# Editing an antibody Fv against an integrase DNA-binding domain

The target was an integrase DNA-binding domain-containing protein from Acidobacteriaceae, possibly just one domain of it: MELTIKEIENAKPRDKRYKMADGGGVCLLISPSGAKLWVWRYRIGGAEKNMAFGEYLLVTLKEARELHFAARKTLDSGIDPMAELPNAFLS

The starting binder was an antibody Fv: VH: EVQLVESGGGLVQPGGSLRLSCATSGYDLDFYSTHWMRQAPGKGLEWVAGIDNVWDDISYADSVKGRFTISVDKSKNTLYLQMNSLRAEDTAVYYCARNGRGGGFLLGGGLAVWGQGTLVTVSS VL: DIQMTQSPSSLSASVGDRVTITCRASQDIYGSLNWYQQKPGKAPKLLIYYANHLQSGVPSRFSGSGSGTDYTLTISSLQPEDFATYYCQQDLNSLYTFGAGTKVEIK

Predicted structure:
Amino acid sequence: MELTIKEIENAKPRDKRYKMADGGGVCLLISPSGAKLWVWRYRIGGAEKNMAFGEYLLVTLKEARELHFAARKTLDSGIDPMAELPNAFLS
Amino acid sequence: EVQLVESGGGLVQPGGSLRLSCATSGYDLDFYSTHWMRQAPGKGLEWVAGIDNVWDDISYADSVKGRFTISVDKSKNTLYLQMNSLRAEDTAVYYCARNGRGGGFLLGGGLAVWGQGTLVTVSS
Amino acid sequence: DIQMTQSPSSLSASVGDRVTITCRASQDIYGSLNWYQQKPGKAPKLLIYYANHLQSGVPSRFSGSGSGTDYTLTISSLQPEDFATYYCQQDLNSLYTFGAGTKVEIK
Repeated sequence: MELTIKEIENAKPRDKRYKMADGGGVCLLISPSGAKLWVWRYRIGGAEKNMAFGEYLLVTLKEARELHFAARKTLDSGIDPMAELPNAFLS
Repeated sequence: EVQLVESGGGLVQPGGSLRLSCATSGYDLDFYSTHWMRQAPGKGLEWVAGIDNVWDDISYADSVKGRFTISVDKSKNTLYLQMNSLRAEDTAVYYCARNGRGGGFLLGGGLAVWGQGTLVTVSS
Repeated sequence: DIQMTQSPSSLSASVGDRVTITCRASQDIYGSLNWYQQKPGKAPKLLIYYANHLQSGVPSRFSGSGSGTDYTLTISSLQPEDFATYYCQQDLNSLYTFGAGTKVEIK
């Protein structure tokens, strides 16, 4: 199921963190503090791995989908997309 | 400032139990993975257990599976390692460490932030 | 489990030497290989992540290379503060494993 901007903006923090799926293994994680983080679960070499695309507002819904598409192409070429993330996502 | 501080180490008899704490500050632990490593005196590093808070994935080294339990109290920003049925070979300095990437990434980005370690001694 | 075979176990070198440490994984780890430095009584310090990415604050004389199963840490010109033990570690899957370490000693 694909997210809408309205759903994202209406998402309120809860006592426990939760995730809202956008499809293809991409989710928006909402922490109890109200922070919202784009996360992606993928597989390489028989292992499940996770990466973050960045926080919502710095990374819009459109940008998260663009990052996912680029990361998917890297993965399909046999390269771990985590090795190619911009430094801004590493801090 | 990101900080991890281990505590709870000490002397314990074989078969005993001990609970280690890793107090965290300066970051949202829901977005990272946190890991316990240990180092026996004069030996190399050994990974013990890890938790990815994004996906609630927990993993244990075979040497501790069934005896150790990792857990989190998010209200206190503290991770725990409950160690039961302790053996002499569990004697080590125990470190907690966090990955260097946001989003609770259990499987990558290296262990960029480490605590100072806490000593556990298991002897009669 | 992915085994990490690190070599050599120790080496002696002089200040200014080029030092090379190797690490071999029992299977392809797709570049998911990190390098750490540890001095006695201290926590390990991350040097290199994802095979060849230099961690912030680490001097440029440190570099990493490799792919597949074979990885290398290089110190281009050894400095007095580089005498330490070095570990490789894979994080491809959730069951992290470390190499046995390489002790770099003054000649």

Numbering runs sequentially along each chain, without an antibody scheme. Binder residues are marked heavy or light; all others are the target's. Every structure and binding verdict here came from computation, not measurement.

At the site, the heavy chain lay across strands bearing Lys19, Leu29, Leu37, Val39, Arg41 and Asn50, and reached Arg17 in a loop. The light chain met Ile44, Gly45, Lys49, Asp80 and the helical residues Met82 and Ala83. Each variant was compared with the parent sequence, meaning the best design so far.

## 1. Heavy Gly103Asp

With heavy Gly103Asp, predicted affinity stayed about level with the parent sequence. This CDR-H3 glycine had no stable contact, and the aspartate only grazed Leu90, a poor partner for a charge. The edit was not kept.

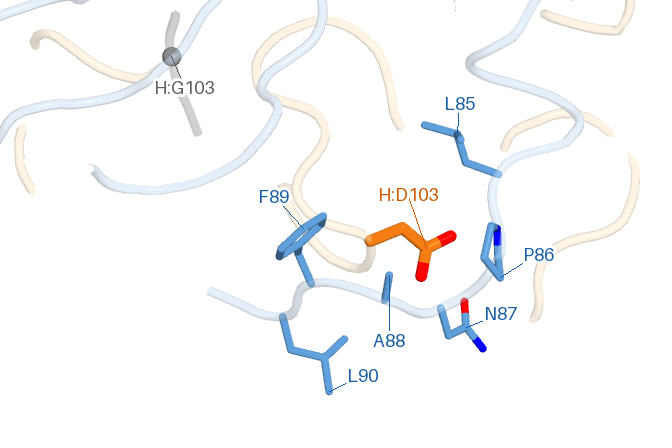
Heavy Gly103Asp near target Leu90, old binder overlaid on the new pose, with the old side chain gray, the new orange and target residues blue. Here and below, any dashes link polar atoms that lie close in one sampled model; the discussion ignores those that don't recur across predictions.

## 2. Light Ser32Tyr

In the light Ser32Tyr variant, predicted recognition of the target was about unchanged. The CDR-L1 serine had hydrogen-bonded to Lys49 and Asp80. Tyrosine leaned against both but bonded only to Asp80, apparently an even trade, so serine stayed.

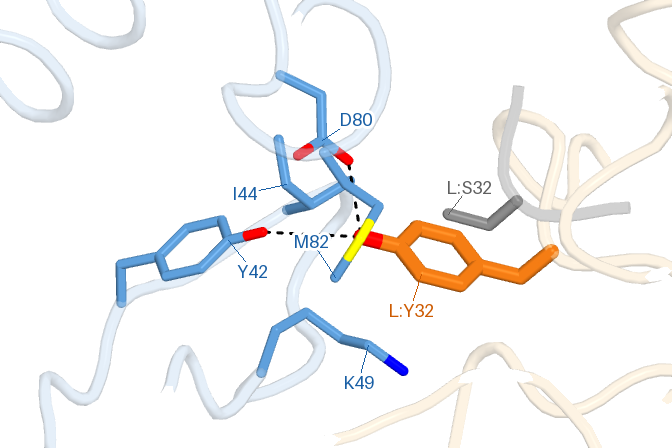
Light Ser32Tyr beside target Lys49 and Asp80.

## 3. Heavy Tyr32Arg, Val54Leu and Gly100Ser

Owing to heavy Tyr32Arg, Val54Leu and Gly100Ser, the modelled complex weakened. Heavy positions 32 and 100 had no lasting contact before or after. In CDR-H2, leucine kept valine's contacts with Arg17 and Leu29 but lost Lys19 and Val39, and hydrogen bonds to Ser31 and Asn50 disappeared nearby. Leucine may have fitted poorly, though it was not tested alone.

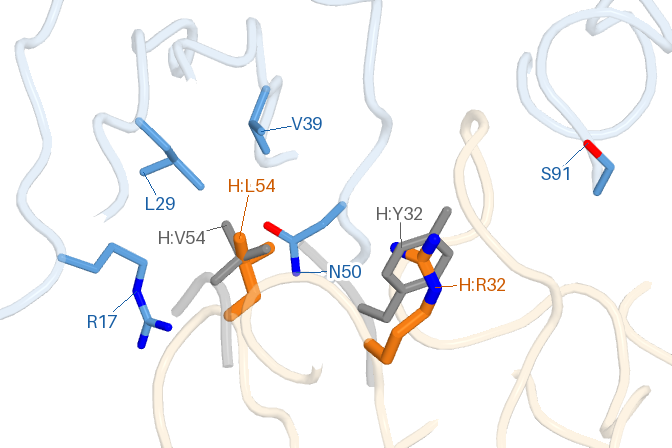
Heavy Val54Leu and Tyr32Arg, with target Arg17, Leu29 and Val39.

## 4. Light Tyr50Asp

As for light Tyr50Asp, predicted binding suffered badly. The CDR-L2 tyrosine had rested against Met82 and Ala83; with aspartate, the binder could not be placed reliably. A small, charged side chain probably could not cover that nonpolar patch.

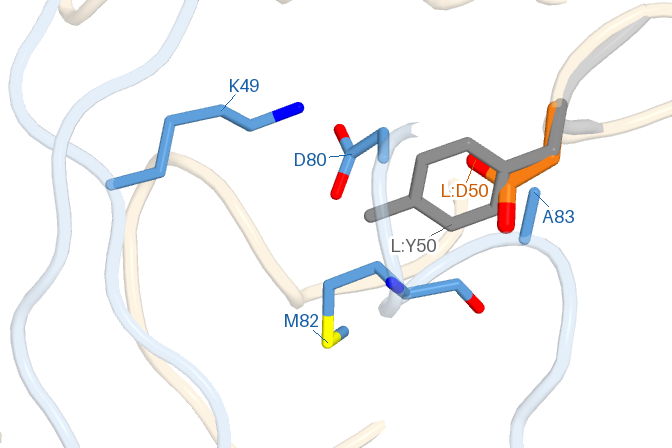
Light Tyr50Asp overlaid on the earlier pose, near target Met82 and Ala83.

## 5. Heavy Leu107Ser

Introduced into CDR-H3, heavy Leu107Ser left expected affinity roughly conserved. Leucine had made no consistent contact. In a shifted pose, serine touched Asn50 and neighboring loop residues reached Lys49, Leu85 and Asn87. The added contacts brought no clear gain, and the parent sequence stood.

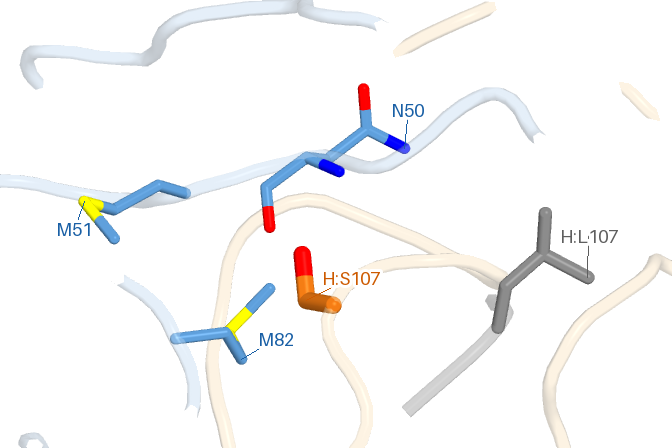
Heavy Leu107Ser near target Asn50, old binder overlaid on the new pose.

## 6. Heavy Phe31Met, Trp55Glu and Gly103Trp

Checked in silico, heavy Phe31Met, Trp55Glu and Gly103Trp looked like a downgrade. In CDR-H1, methionine kept Leu29 and Leu37 but lost Ser31 and Ala35. Heavy Glu55 formed a salt bridge with Lys19 and still bonded to Asn50, but gave up tryptophan's coverage of Cys27, Val39 and Arg41. Heavy Trp103 merely brushed the target, and two neighboring polar links broke. Losing both rings from the strands plausibly outweighed the new salt bridge.

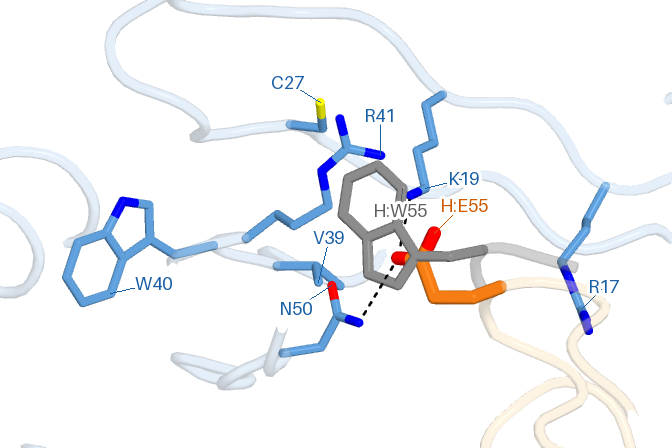
Heavy Trp55Glu among target Lys19, Val39, Arg41 and Asn50.

## 7. Light Leu92Phe

With light Leu92Phe, predicted affinity improved over the parent sequence. The CDR-L3 leucine had only skimmed Ile44, Ala47 and Lys49. Phenylalanine settled against all three and Gly45, with a backbone hydrogen bond to Lys49. Its broad ring likely suited these nonpolar surfaces, including lysine's hydrocarbon stem. This variant became the parent sequence.

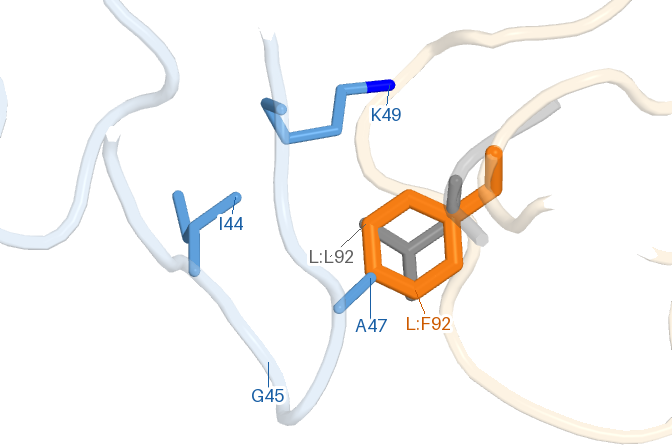
Light Leu92Phe against target Ile44, Gly45, Ala47 and Lys49.

## 8. Heavy Asn53Pro and Gly104Asn

In the heavy Asn53Pro and Gly104Asn variant, modelled recognition improved. Proline kept the backbone hydrogen bond to Arg17 and may have stiffened CDR-H2. Where glycine had made only glancing contacts, heavy Asn104 lay against Leu58. The pose also moved, bringing heavy Phe105 to Val59. Neither edit could be credited separately, and both went forward.

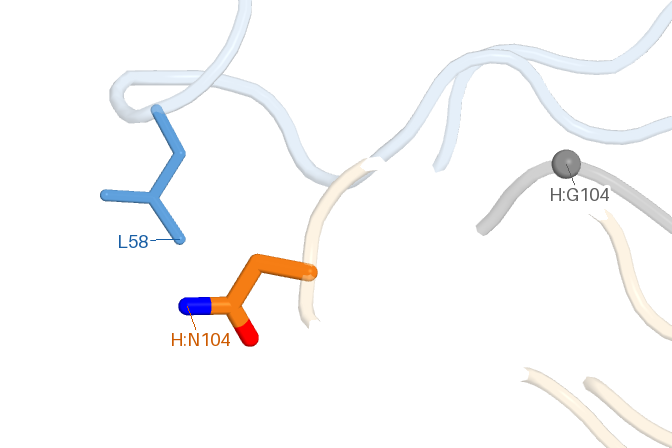
Heavy Gly104Asn beside target Leu58, old binder overlaid on the new pose.

## 9. Heavy Asp52Arg and Phe105Arg

Owing to heavy Asp52Arg and Phe105Arg, the predicted complex weakened sharply. Heavy Arg52 lost aspartate's hydrogen bond to Asn50, and heavy Val54 and Trp55 shed contacts too. Heavy Arg105 exchanged Leu58 and Val59 for Pro86. A long cation may have unsettled CDR-H2 on this basic face, but the edits were not separated.

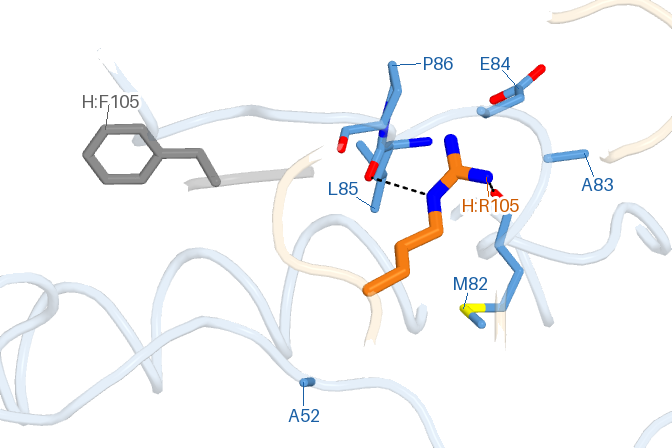
Heavy Phe105Arg near target Pro86, old binder overlaid on the new pose.

## 10. Heavy Asp57Lys, Phe105Arg and Leu106Pro

With heavy Asp57Lys, Phe105Arg and Leu106Pro, computed binding improved. This time heavy Arg105 lay along Ala52 and Phe53, hydrogen-bonding to the Ala52 backbone, while heavy position 106 moved from Pro86 to Leu37 and Ala52. Proline perhaps shaped the loop to fit the strands. The gain came although heavy Lys57 lost the Arg41 salt bridge and heavy Trp55 its hydrogen bond to Asn50. All three edits entered the parent sequence.

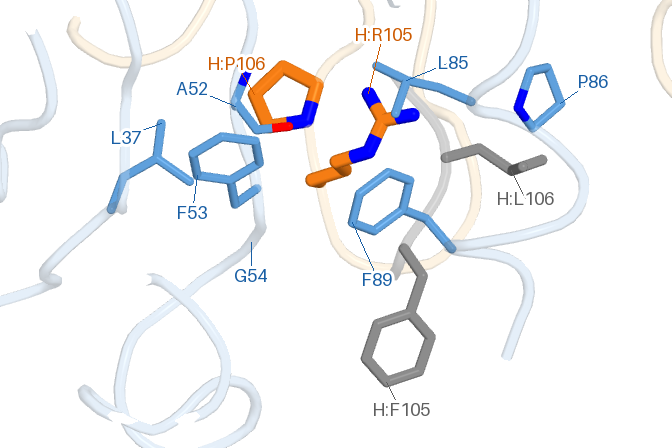
Heavy Phe105Arg and Leu106Pro near target Leu37, Ala52 and Phe53, old binder overlaid on the new pose.

## 11. Light Phe92Arg

Introduced into CDR-L3, light Phe92Arg compromised expected affinity. Arginine hydrogen-bonded to the Ile44 and Gly45 backbone but no longer covered Ile44 or Lys49. The ring's nonpolar contact seemed worth more than those bonds.

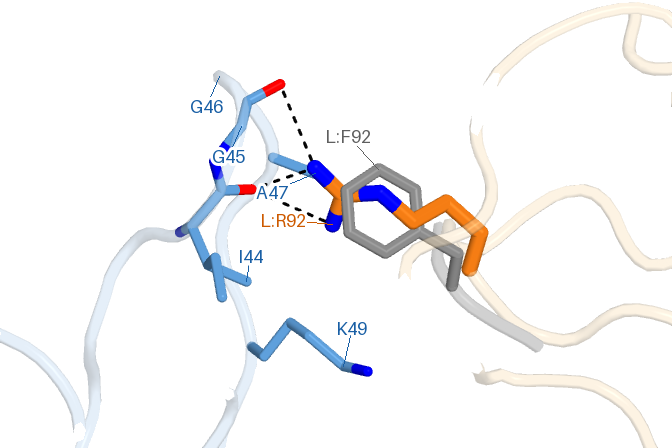
Light Phe92Arg beside target Ile44, Gly45 and Lys49.

## 12. Heavy Phe31Val and Gly102Arg, light His53Tyr

In silico, heavy Phe31Val and Gly102Arg with light His53Tyr looked like a large downgrade. Phenylalanine had spanned Leu29 through Leu37; valine only grazed Leu37. Heavy Arg102 found no stable partner. Light Tyr53 kept histidine's bond to the Ala83 backbone and added Leu85 and Leu90. The missing ring was the likeliest cause, though not isolated.

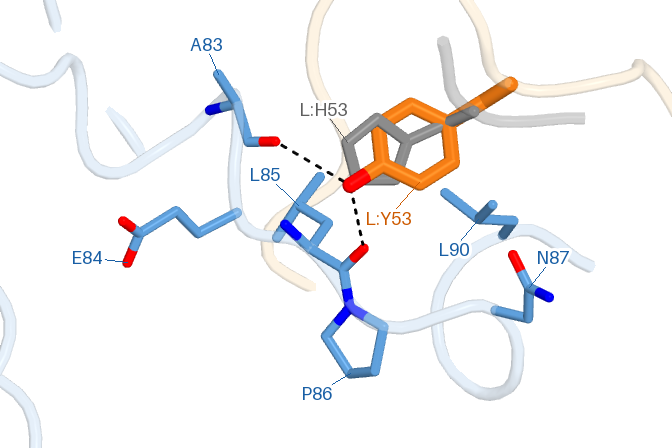
Light His53Tyr near target Ala83, Leu85 and Leu90.

## 13. Heavy Arg105Phe and light His53Arg

With heavy Arg105Phe and light His53Arg, predicted affinity diminished. The restored phenylalanine lost arginine's hold on Ala52 and Phe53, and its neighbors slipped from Leu58 and Ala52. Light Arg53 added hydrogen bonds to Leu85 and Asn87, which apparently could not offset the loosened CDR-H3.

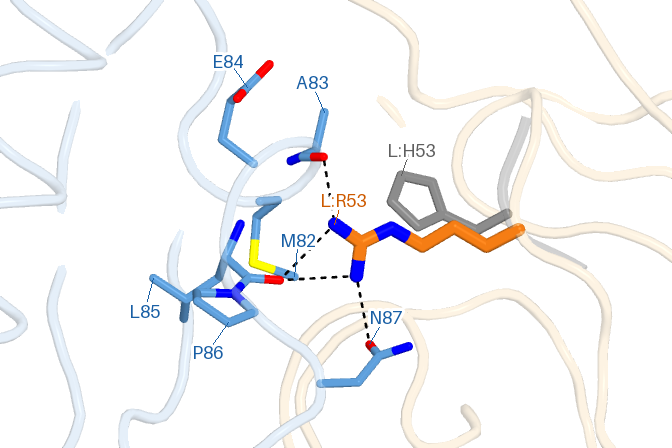
Light His53Arg near target Ala83, Leu85 and Asn87.

## 14. Heavy Asp52Arg and light Ser32Tyr

In the variant with heavy Asp52Arg and light Ser32Tyr, modelled recognition was poorer. Tyrosine again traded the Lys49 hydrogen bond for contact with Lys49 and Asp80. Heavy Arg52 again lost Asn50, and the pose shifted, pulling CDR-H2 off Lys19, Leu29 and Val39. Since tyrosine alone had been neutral in an earlier parent sequence, suspicion fell on arginine.

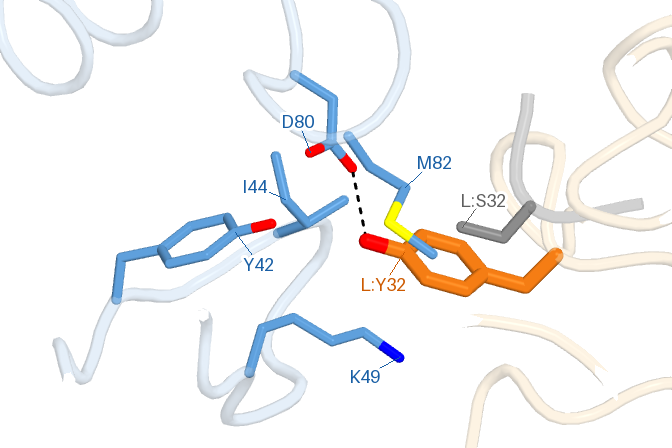
Light Ser32Tyr with target Lys49 and Asp80.

## 15. Light Ser32Lys, Tyr50Met and Phe92Tyr

As for light Ser32Lys, Tyr50Met and Phe92Tyr, predicted binding suffered severely. No dependable pose emerged, so there were no new contacts to explain it. Lysine may have repelled Lys49, serine's former partner, and methionine removed the ring from Met82 and Ala83. The hydroxyl added beside the Ile44 patch could not be judged separately.

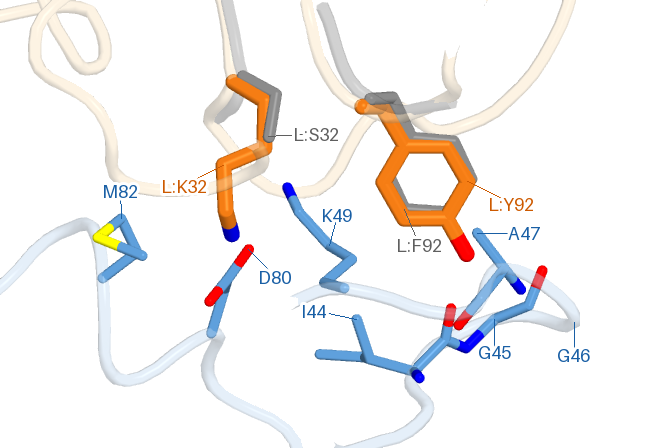
Light Phe92Tyr and Ser32Lys overlaid on the earlier pose, near target Ile44, Lys49 and Asp80.

## 16. Heavy Asp56Glu, light Tyr50Phe and Phe92Asp

Introduced together, heavy Asp56Glu with light Tyr50Phe and Phe92Asp greatly compromised expected affinity. Again the placement was uncertain. The first two edits conservatively changed residues that had met Arg17 and Met82, respectively. Replacing the ring against Ile44 with a charge seemed the harshest change, although any of the three could have contributed.

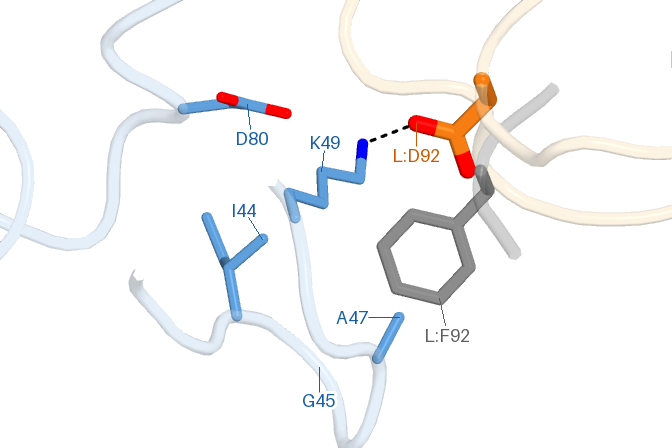
Light Phe92Asp near target Ile44, Ala47 and Lys49.

## 17. Heavy Asn104Ser and light Ser32Tyr

Checked in silico, heavy Asn104Ser with light Ser32Tyr looked like a downgrade. The shorter serine only skimmed Leu58 and its surroundings, while tyrosine met Lys49 and Asp80 as before. CDR-H2 also lost contacts with Lys19, Leu29 and Asn50, which neither local change readily explained.

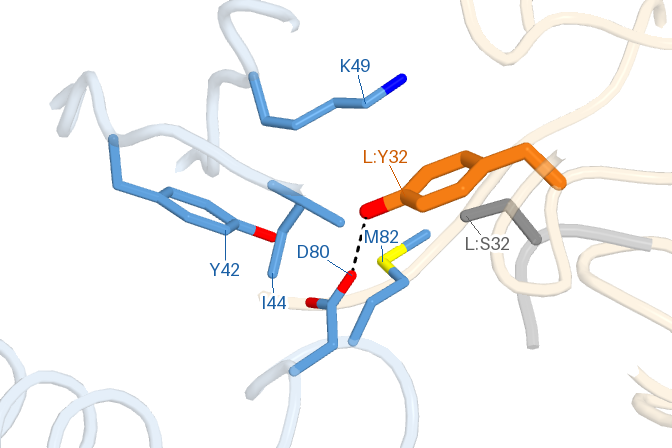
Light Ser32Tyr next to target Lys49 and Asp80.

## What this target wants

The best design was variant 10, carrying light Leu92Phe and heavy Asn53Pro, Asp57Lys, Gly104Asn, Phe105Arg and Leu106Pro. Its interface was confidently modelled, and its predicted binding far surpassed the start.

Its sequence was: VH: EVQLVESGGGLVQPGGSLRLSCATSGYDLDFYSTHWMRQAPGKGLEWVAGIDPVWDKISYADSVKGRFTISVDKSKNTLYLQMNSLRAEDTAVYYCARNGRGGNRPLGGGLAVWGQGTLVTVSS VL: DIQMTQSPSSLSASVGDRVTITCRASQDIYGSLNWYQQKPGKAPKLLIYYANHLQSGVPSRFSGSGSGTDYTLTISSLQPEDFATYYCQQDFNSLYTFGAGTKVEIK

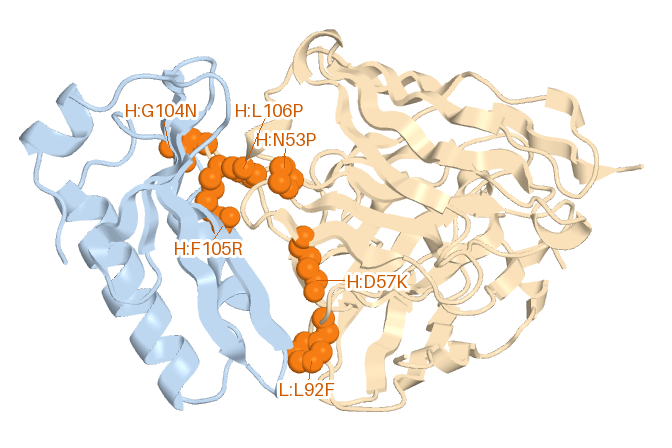
The final complex, target pale blue and binder pale orange, with side chains that differ from the start as orange spheres.

The predictions favored aromatic rings on the target's nonpolar patches. Single edits supported light Phe92 against Ile44, Gly45, Ala47 and Lys49, and light Tyr50 against Met82 and Ala83. Combined edits suggested the same for heavy Phe31 over Leu29 and Leu37, and heavy Trp55 over Val39 and Arg41.

Around those rings, the favored design used compact side chains: heavy Val54 on Leu29 and Val39, heavy Asp52 bonding to Asn50, heavy Asp56 pairing with Arg17, and light Ser32 bonding to Lys49. In CDR-H3, the predictions favored heavy Asn104, Arg105 and Pro106 as a set, reaching Leu58, Phe53, Ala52 and Leu37.

They argued against shrinking the rings or replacing them with charges, and, less directly, against arginine at heavy position 52. Extra hydrogen bonds and salt bridges did not improve predicted binding in the variants that gave up one of those four rings.